# Shaping a minibinder against an AMP-binding enzyme C-terminal domain

The target is an AMP-binding enzyme C-terminal domain-containing protein from Actinomycetes, possibly just one domain of it.

Target sequence: MIISGGENVYSAEVENALAAHPDIAEVAIVGVPDPRWGETPVAVIVPRASTAPTVEELRSWADGRLASYKRPARVVCVSELPRNASGKVEKHLIRDRLGQGGDQL

Starting minibinder, 66 residues: SDEEAILRLYRSASPRRREAILAMFNAYERKEAGEIDVEFLFVRPDGKPPIPMPPSWKEVKRRALQ

Co-folded model of the target and the binder:
């Protein structure tokens, strides 16, 4: 669970909404520290096609499907989702890389 | 080096994963053109830290496609 601006954001709900997107092969939602909201949802995607969807394309896709505070604020394109030996996505590996707000990521 | 690590990742990847890596390079070209605002990380096996898109990404892409 991600808490953004005092609102609960459940990663599974956002992941399910975005997984239907034709250009996304895999998606994970991670909470990243944000100075305004405390925490904000970030979409970590594995692209399906020769190009990756933009933040604006994903937010537009989510319009009417998710409340505005649940829509991803950032998109990170990855070669694969990092998983441990049991197959669980290791969101901390991505979150830790992103938690500095830009240039350290 | 980060460049060599990305090349090893690409060369050892399945065809599907190679397509994802190439999609990342193509999207990054659009980012440098100012068209999109997406971040990029190359995920490595065994819990190794992800690698950001290197400044030399054009050279890495060219070598991957050889």
């Amino acid at each position: 669970m991600i808490i953004s601006g005092g609102e609960n954001v459940y990663s599974a709900e956002v992941e399910n909404a975005l997984a239907a997107h034709p250009d996304i092969a895999e998606v994970a939602i991670v909470g990243v520290p944000d100075p305004r909201w405390g925490e904000t949802p970030v979409a970590v995607i594995v692209p399906r096609a020769s190009t990756a969807p933009t933040v604006e394309e994903l937010r537009s896709w989510a319009d009417g499907r998710l409340a505005s505070y649940k829509r991803p604020a950032r998109v990170v394109c990855v070669s694969e989702l990092p998983r441990n030996a049991s197959g669980k996505v290791e969101k901390h590996l991505i979150r830790d890389r992103l938690g500095q707000g830009g240039d350290q990521l | 080096s980060d460049e060599e690590a990305i090349l090893r990742l690409y060369r050892s990847a399945s065809p599907r994963r190679r397509e994802a890596i190439l999609a990342m390079f193509n999207a990054y070209e659009r980012k440098e053109a100012g068209e999109i605002d997406v971040e990029f990380l190359f995920v490595r096996p065994d819990g190794k830290p992800p690698i950001p898109m290197p400044p030399s990404w054009k050279e890495v892409k060219r070598r991957a496609l050889q």

The site centres on a target strand, whose V75 and C77 form backbone hydrogen bonds with a short binder strand, E39 to L41. The binder's second helix lies against target P47, S50 and C77 to E80, while binder loops reach target T54 and R97. All structures and binding effects described here come from computational prediction, not measurement. Each variant is made from the best design so far, the incumbent, and compared with it.

## The loops flanking the strand

The first variant swaps V to L at position 38 and P to H at position 52, and predicted affinity rises. L38 keeps valine's contact with target V75 and also reaches T54, while H52 rests against target R97 as proline did. Elsewhere, binder L41 gains target L98 and binder P50 gains a backbone hydrogen bond to R97, although binder R30 loses its bond to target T51. Neither swap can be credited alone, and both are carried forward.

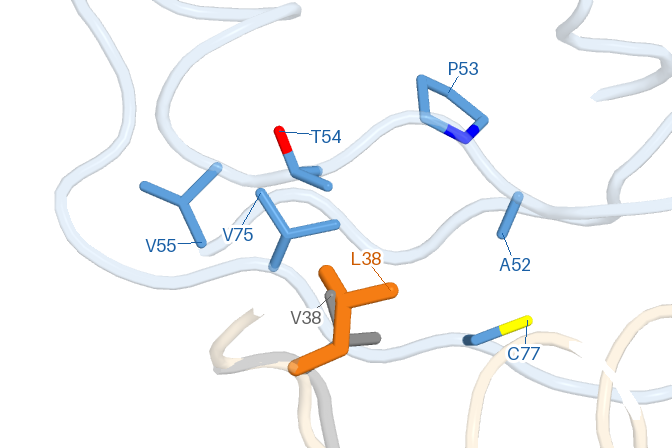
V to L at position 38 near target T54 and V75, with the old side chain gray, the new one orange and target residues blue. Here and below, any dashes link polar atoms that lie close in one sampled model; only those that persist from model to model count as bonds in the text.

With R to K at position 30 and P to D at position 50, predicted affinity falls sharply. Position 30 only grazes the target either way. D50 forms a salt bridge with target R97, but the backbone hydrogen bond goes, as do the contacts of binder H52 with R97 and binder V43 with target P82. Proline's rigidity may hold this loop in a useful shape.

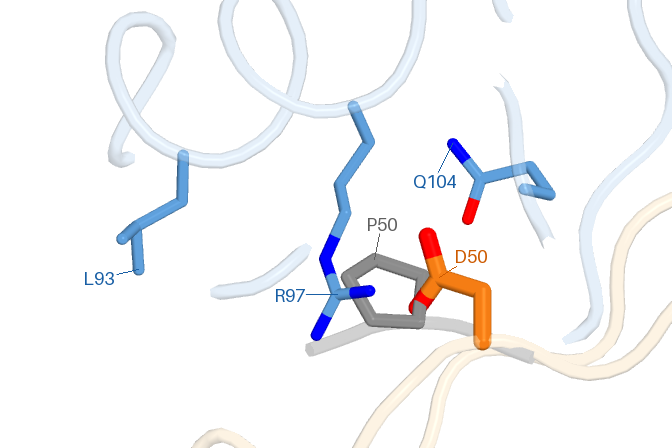
P to D at position 50, with target L93, R97 and Q104.

## The binder's helices

Swapping A to M at position 23 and R to T at position 30 brings a large fall in predicted affinity. A23 fits against target P47, S50 and T51, whereas methionine meets P47 and A49, and T30 merely brushes target S50. Binder A20, I21 and V38's neighbour I36 each lose a contact, despite gains at M24 and N26. The bulkier methionine may unseat the helix.

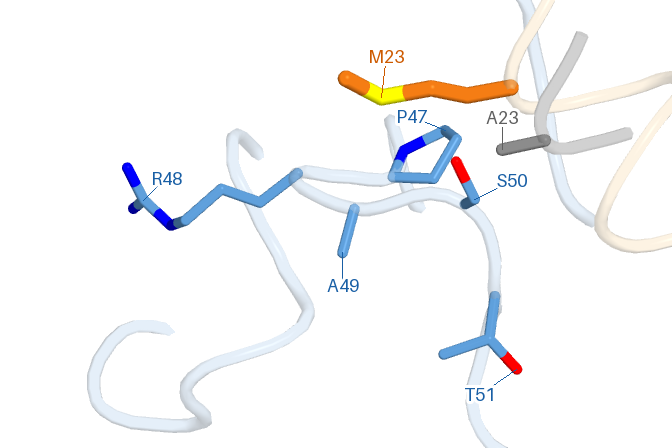
A to M at position 23, beside target P47 to T51.

Predicted affinity falls steeply on swapping K to E at position 31. K31 has no lasting contact with the target, and the variant cannot be placed reliably, so contacts do not explain the cost of this charge reversal.

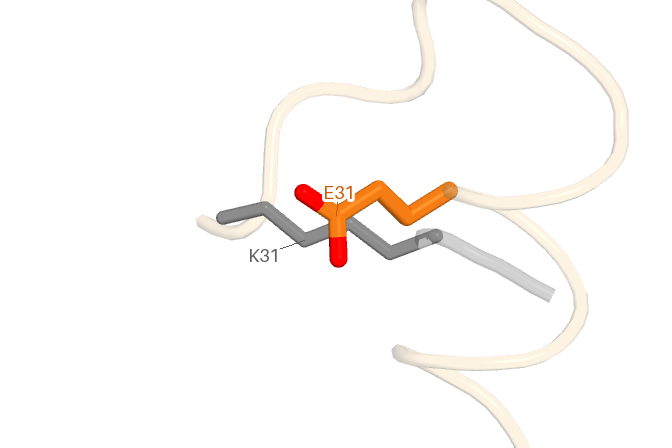
K to E at position 31, laid onto the incumbent's pose, with no target residue near enough to draw.

K to R at position 61 leaves predicted affinity about level. Both side chains are positive, and neither engages the target from this spot in the third helix. The incumbent stands.

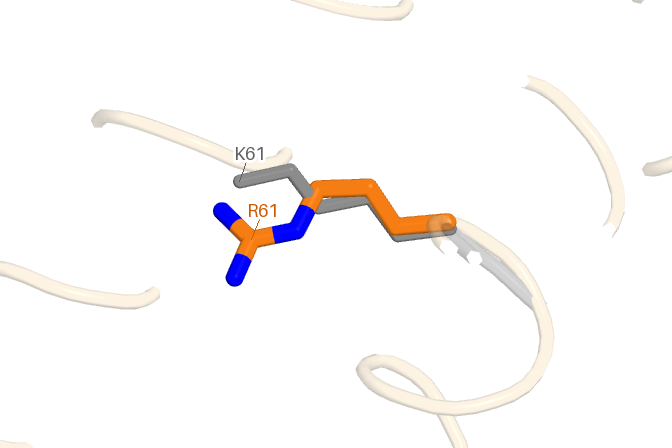
K to R at position 61, with no target residue within drawing range.

## The paired strand and its surroundings

When L to E at position 41 joins H to Q at position 52, predicted affinity falls. L41 lies against target V76, R97 and L98. Glutamate keeps V76 and adds a salt bridge to R97 and a backbone bond to target S79, but gives up L98. Q52 drifts off the target, and binder P50 loses its hydrogen bond to R97. The new polar contacts apparently do not repay these losses.

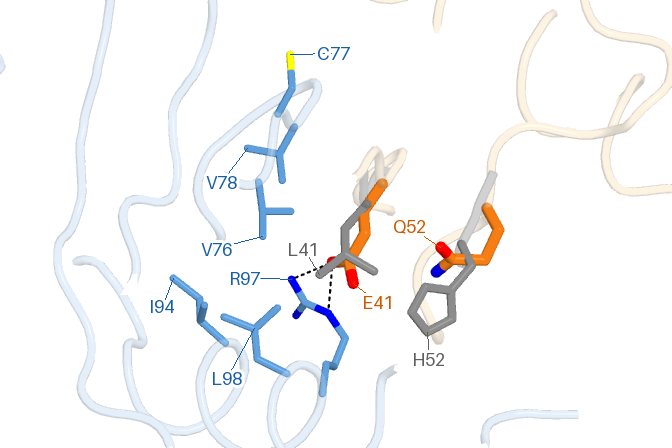
L to E at position 41 and H to Q at position 52, with target V76, R97 and L98.

The pairing of L to W at position 38 with F to I at position 40 makes predicted affinity fall heavily. Tryptophan spreads over target I45, A52, P53, L58, V75 and C77, and I40 still touches C77. However, binder L41 loses target R97 and L98, and binder V43 loses target P82. A large ring at one end of the strand may pry away the other, so more local contact need not help.

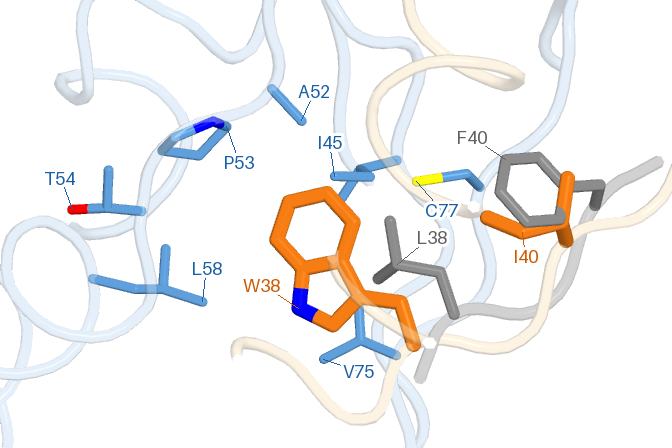
L to W at position 38 and F to I at position 40, with target I45, P53, L58, V75 and C77.

For L to K at position 38 with H to F at position 52, predicted affinity falls a long way. The model finds no dependable arrangement for the complex. A charge beside hydrophobic target V75 is a plausible cause, but the phenylalanine could also contribute.

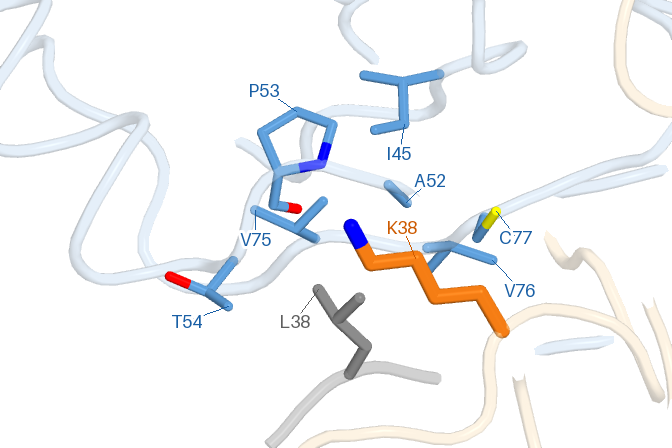
L to K at position 38, laid onto the incumbent's pose near target T54, V75 and C77.

A variant with L to E at position 22 and L to I at position 41 shows a steep fall in predicted affinity. Position 22 stays clear of the target. I41 keeps target V76 but misses R97 and L98, and binder E39 loses its backbone bond to target V75. Isoleucine branches closer to the backbone and may fit poorly here, though E22 might also disturb the binder's own fold.

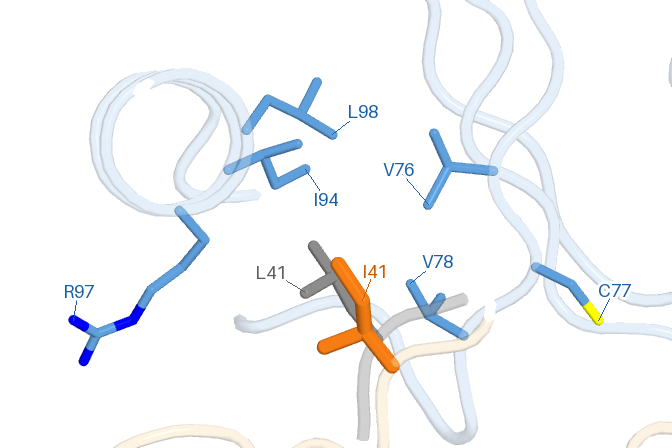
L to I at position 41, with target V76, I94, R97 and L98.

Predicted affinity holds steady with D to E at position 37 and L to M at position 41. Either acid at 37 only skims the target. Methionine, flexible and nonpolar, reproduces leucine's contacts with target V76, R97 and L98, which probably explains why it is tolerated. Neither swap is kept.

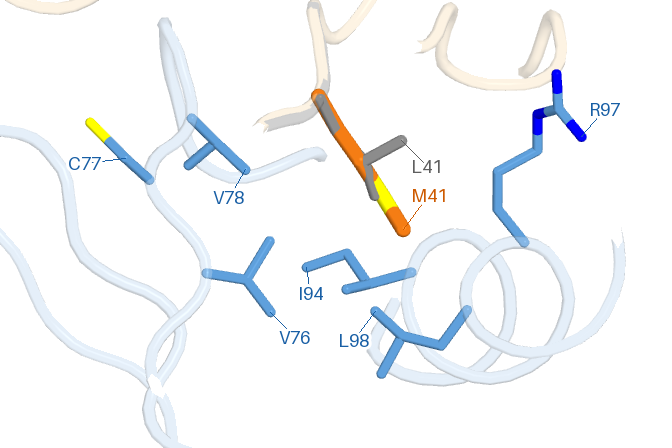
L to M at position 41, with target V76, C77, R97 and L98.

After F to R at position 42, predicted affinity falls sharply. F42 only brushes target S79, and the variant yields no trustworthy complex. Direct contacts explain little, but the ring may support the binder's own structure.

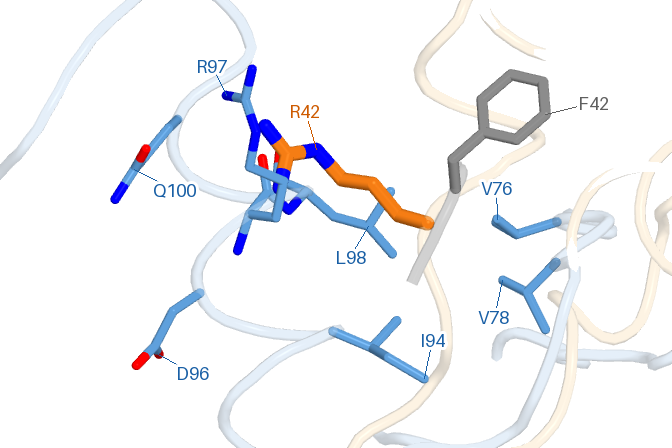
F to R at position 42, laid onto the incumbent's pose, with target V76, I94, R97 and L98.

## The helix face and the strand's borders

A to S at position 27 makes predicted affinity rise. Alanine just grazes target T51 and A52, whereas serine hydrogen bonds to the backbone of A52. Its hydroxyl seems to tie the helix to this target loop while adding little bulk. S27 joins the incumbent.

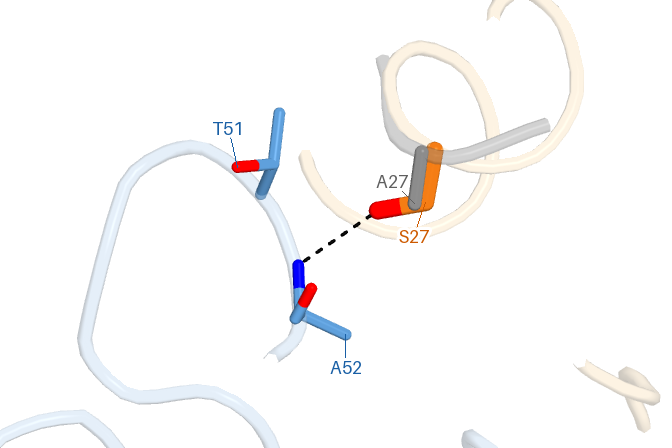
A to S at position 27, beside target T51 and A52.

A large fall in predicted affinity follows F to P at position 42. Proline touches target Q104, but the binder shifts, breaking the backbone bond from its E39 to target V75 and drawing its L38 off target T54. Proline's restricted backbone may distort the exit from the strand.

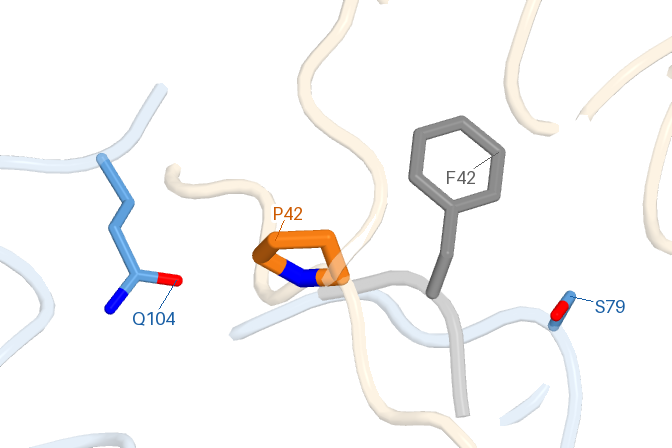
F to P at position 42, with target S79 and Q104.

Combine D to A at position 37 with E to Q at position 39, and predicted affinity falls drastically. No reliable placement emerges. In the incumbent, D37 hardly meets target V55, while E39 forms a salt bridge with target R74. Neutral glutamine cannot supply that charge pair, a likely cost, although the two swaps are not separated.

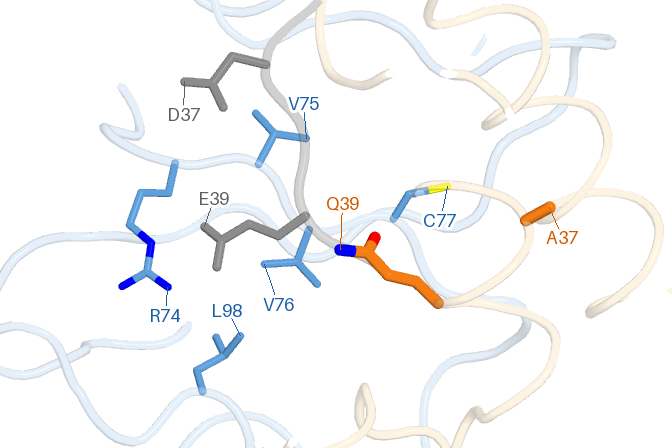
E to Q at position 39 and D to A at position 37, laid onto the incumbent's pose near target R74 to C77.

E to K at position 39 with F to S at position 40 sends predicted affinity far down. Lysine reaches target D103 and the backbone of L98, but loses the R74 salt bridge and the backbone bond to V75. Serine leaves target C77 nearly untouched, and binder A20, I21 and A23 also lose contacts. Both the reversed charge and the missing ring could matter.

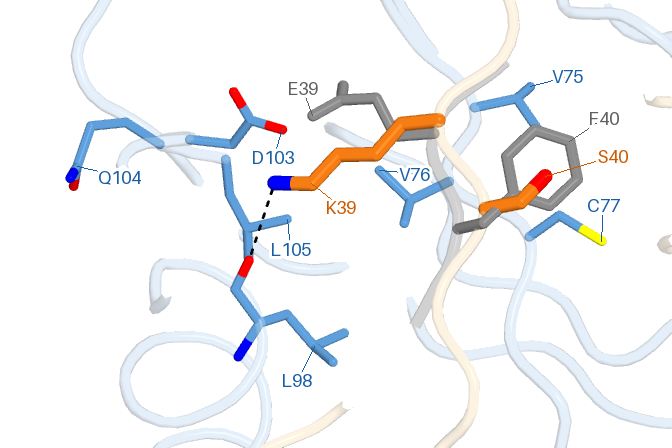
E to K at position 39 and F to S at position 40, with target V75 to C77, L98 and D103.

## Around target T54 and R97

Predicted affinity rises with I to V at position 36 and K to R at position 61. Valine touches target T54 as isoleucine did, and R61 makes no lasting contact. Since R61 alone changed little earlier, valine is the likelier contributor, though its contacts do not show why. Both swaps enter the incumbent.

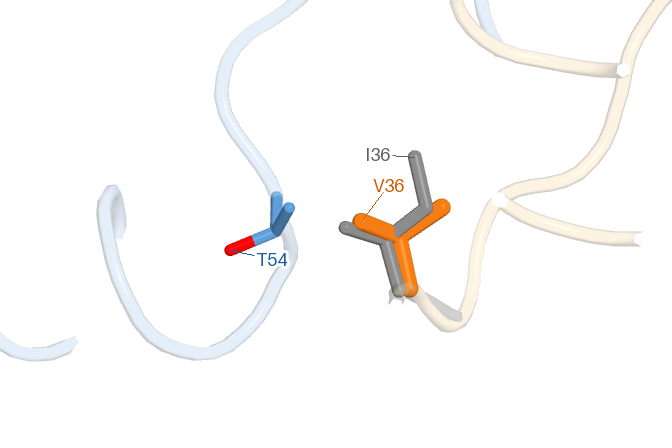
I to V at position 36, beside target T54.

On swapping L to Y at position 41 and H to K at position 52, predicted affinity falls steeply. In this incumbent, L41 nestles among target V76, I94, R97 and L98. Tyrosine keeps V76 but trades the others for target D103 to L105, suggesting that it is too large for leucine's niche. K52 loses steady contact with the target.

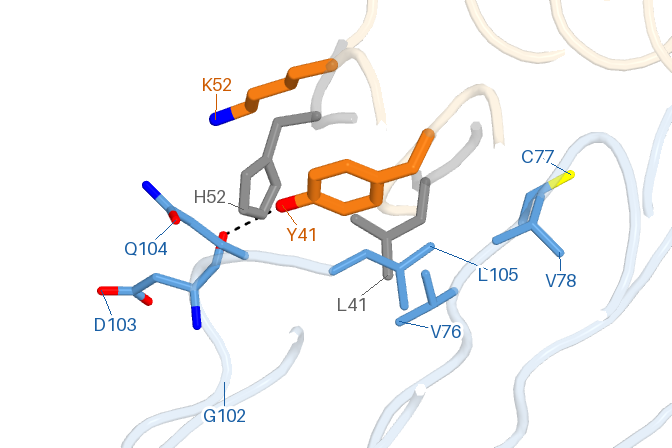
L to Y at position 41 and H to K at position 52, with target V76 to V78 and G102 to L105.

Alone, H to K at position 52 leaves predicted affinity essentially unchanged. Histidine hydrogen bonds to target R97 and touches G101 and G102. Lysine still lies along R97, but brings a like charge close to it. This tolerance points to tyrosine, alone or in combination, as the source of the preceding fall. The incumbent keeps H52.

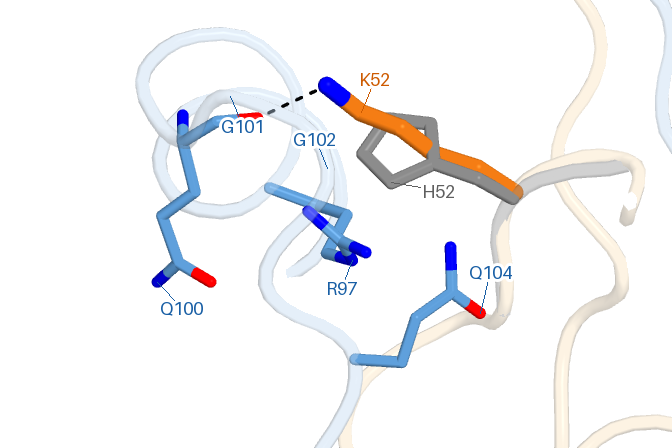
H to K at position 52, with target R97, G101 and G102.

With S to G at position 27 and H to P at position 52, predicted affinity falls greatly. Glycine removes the hydrogen bond to target A52 and may loosen the helix. Proline touches target R97 without bonding to it, binder P50 loses its own bond to R97, and binder L41 loses target L98. Either swap, or both, could be responsible.

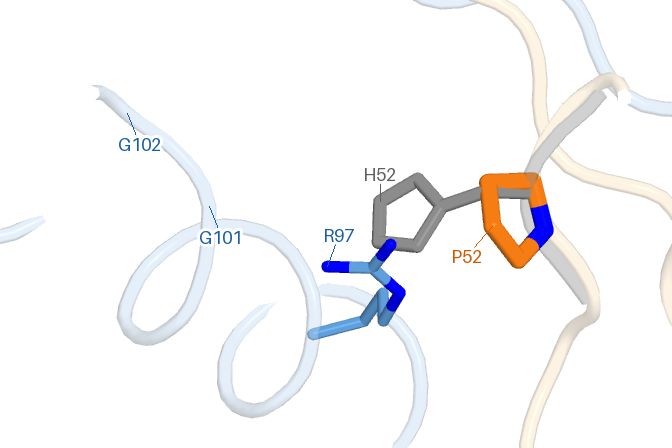
H to P at position 52, with target R97, G101 and G102.

## The interface as a whole

The best design carries S27, V36, L38, H52 and R61, and its predicted affinity is far above that of the start.

Final sequence: SDEEAILRLYRSASPRRREAILAMFNSYERKEAGEVDLEFLFVRPDGKPPIHMPPSWKEVRRRALQ

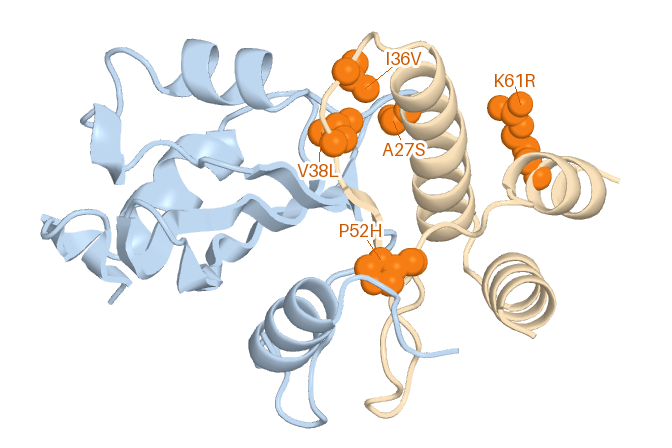
The final complex, with the target pale blue, the binder pale orange and side chains that differ from the start as orange spheres.

The predictions favor a binder strand paired with target V75 and C77. Along it they favor an acid at binder position 39 facing target R74, phenylalanine retained at 40, and leucine or methionine at 41 to reach target V76, R97 and L98. Beside the strand, moderate nonpolar side chains, V36 and L38, suit the surface around target T54. On the helix, the best model keeps a small A23 and uses S27 to bond to the target's backbone. Binder P50 and H52 hold target R97, although lysine is tolerated at 52.

The predictions argue against glutamate at binder position 31 and arginine or proline at 42, even though the original residues scarcely meet the target. Less certainly, because the swaps came in pairs, they also disfavor bulk at 23, tryptophan or lysine at 38, loss of the acid at 39, aspartate at 50, and glutamate, isoleucine or tyrosine at 41.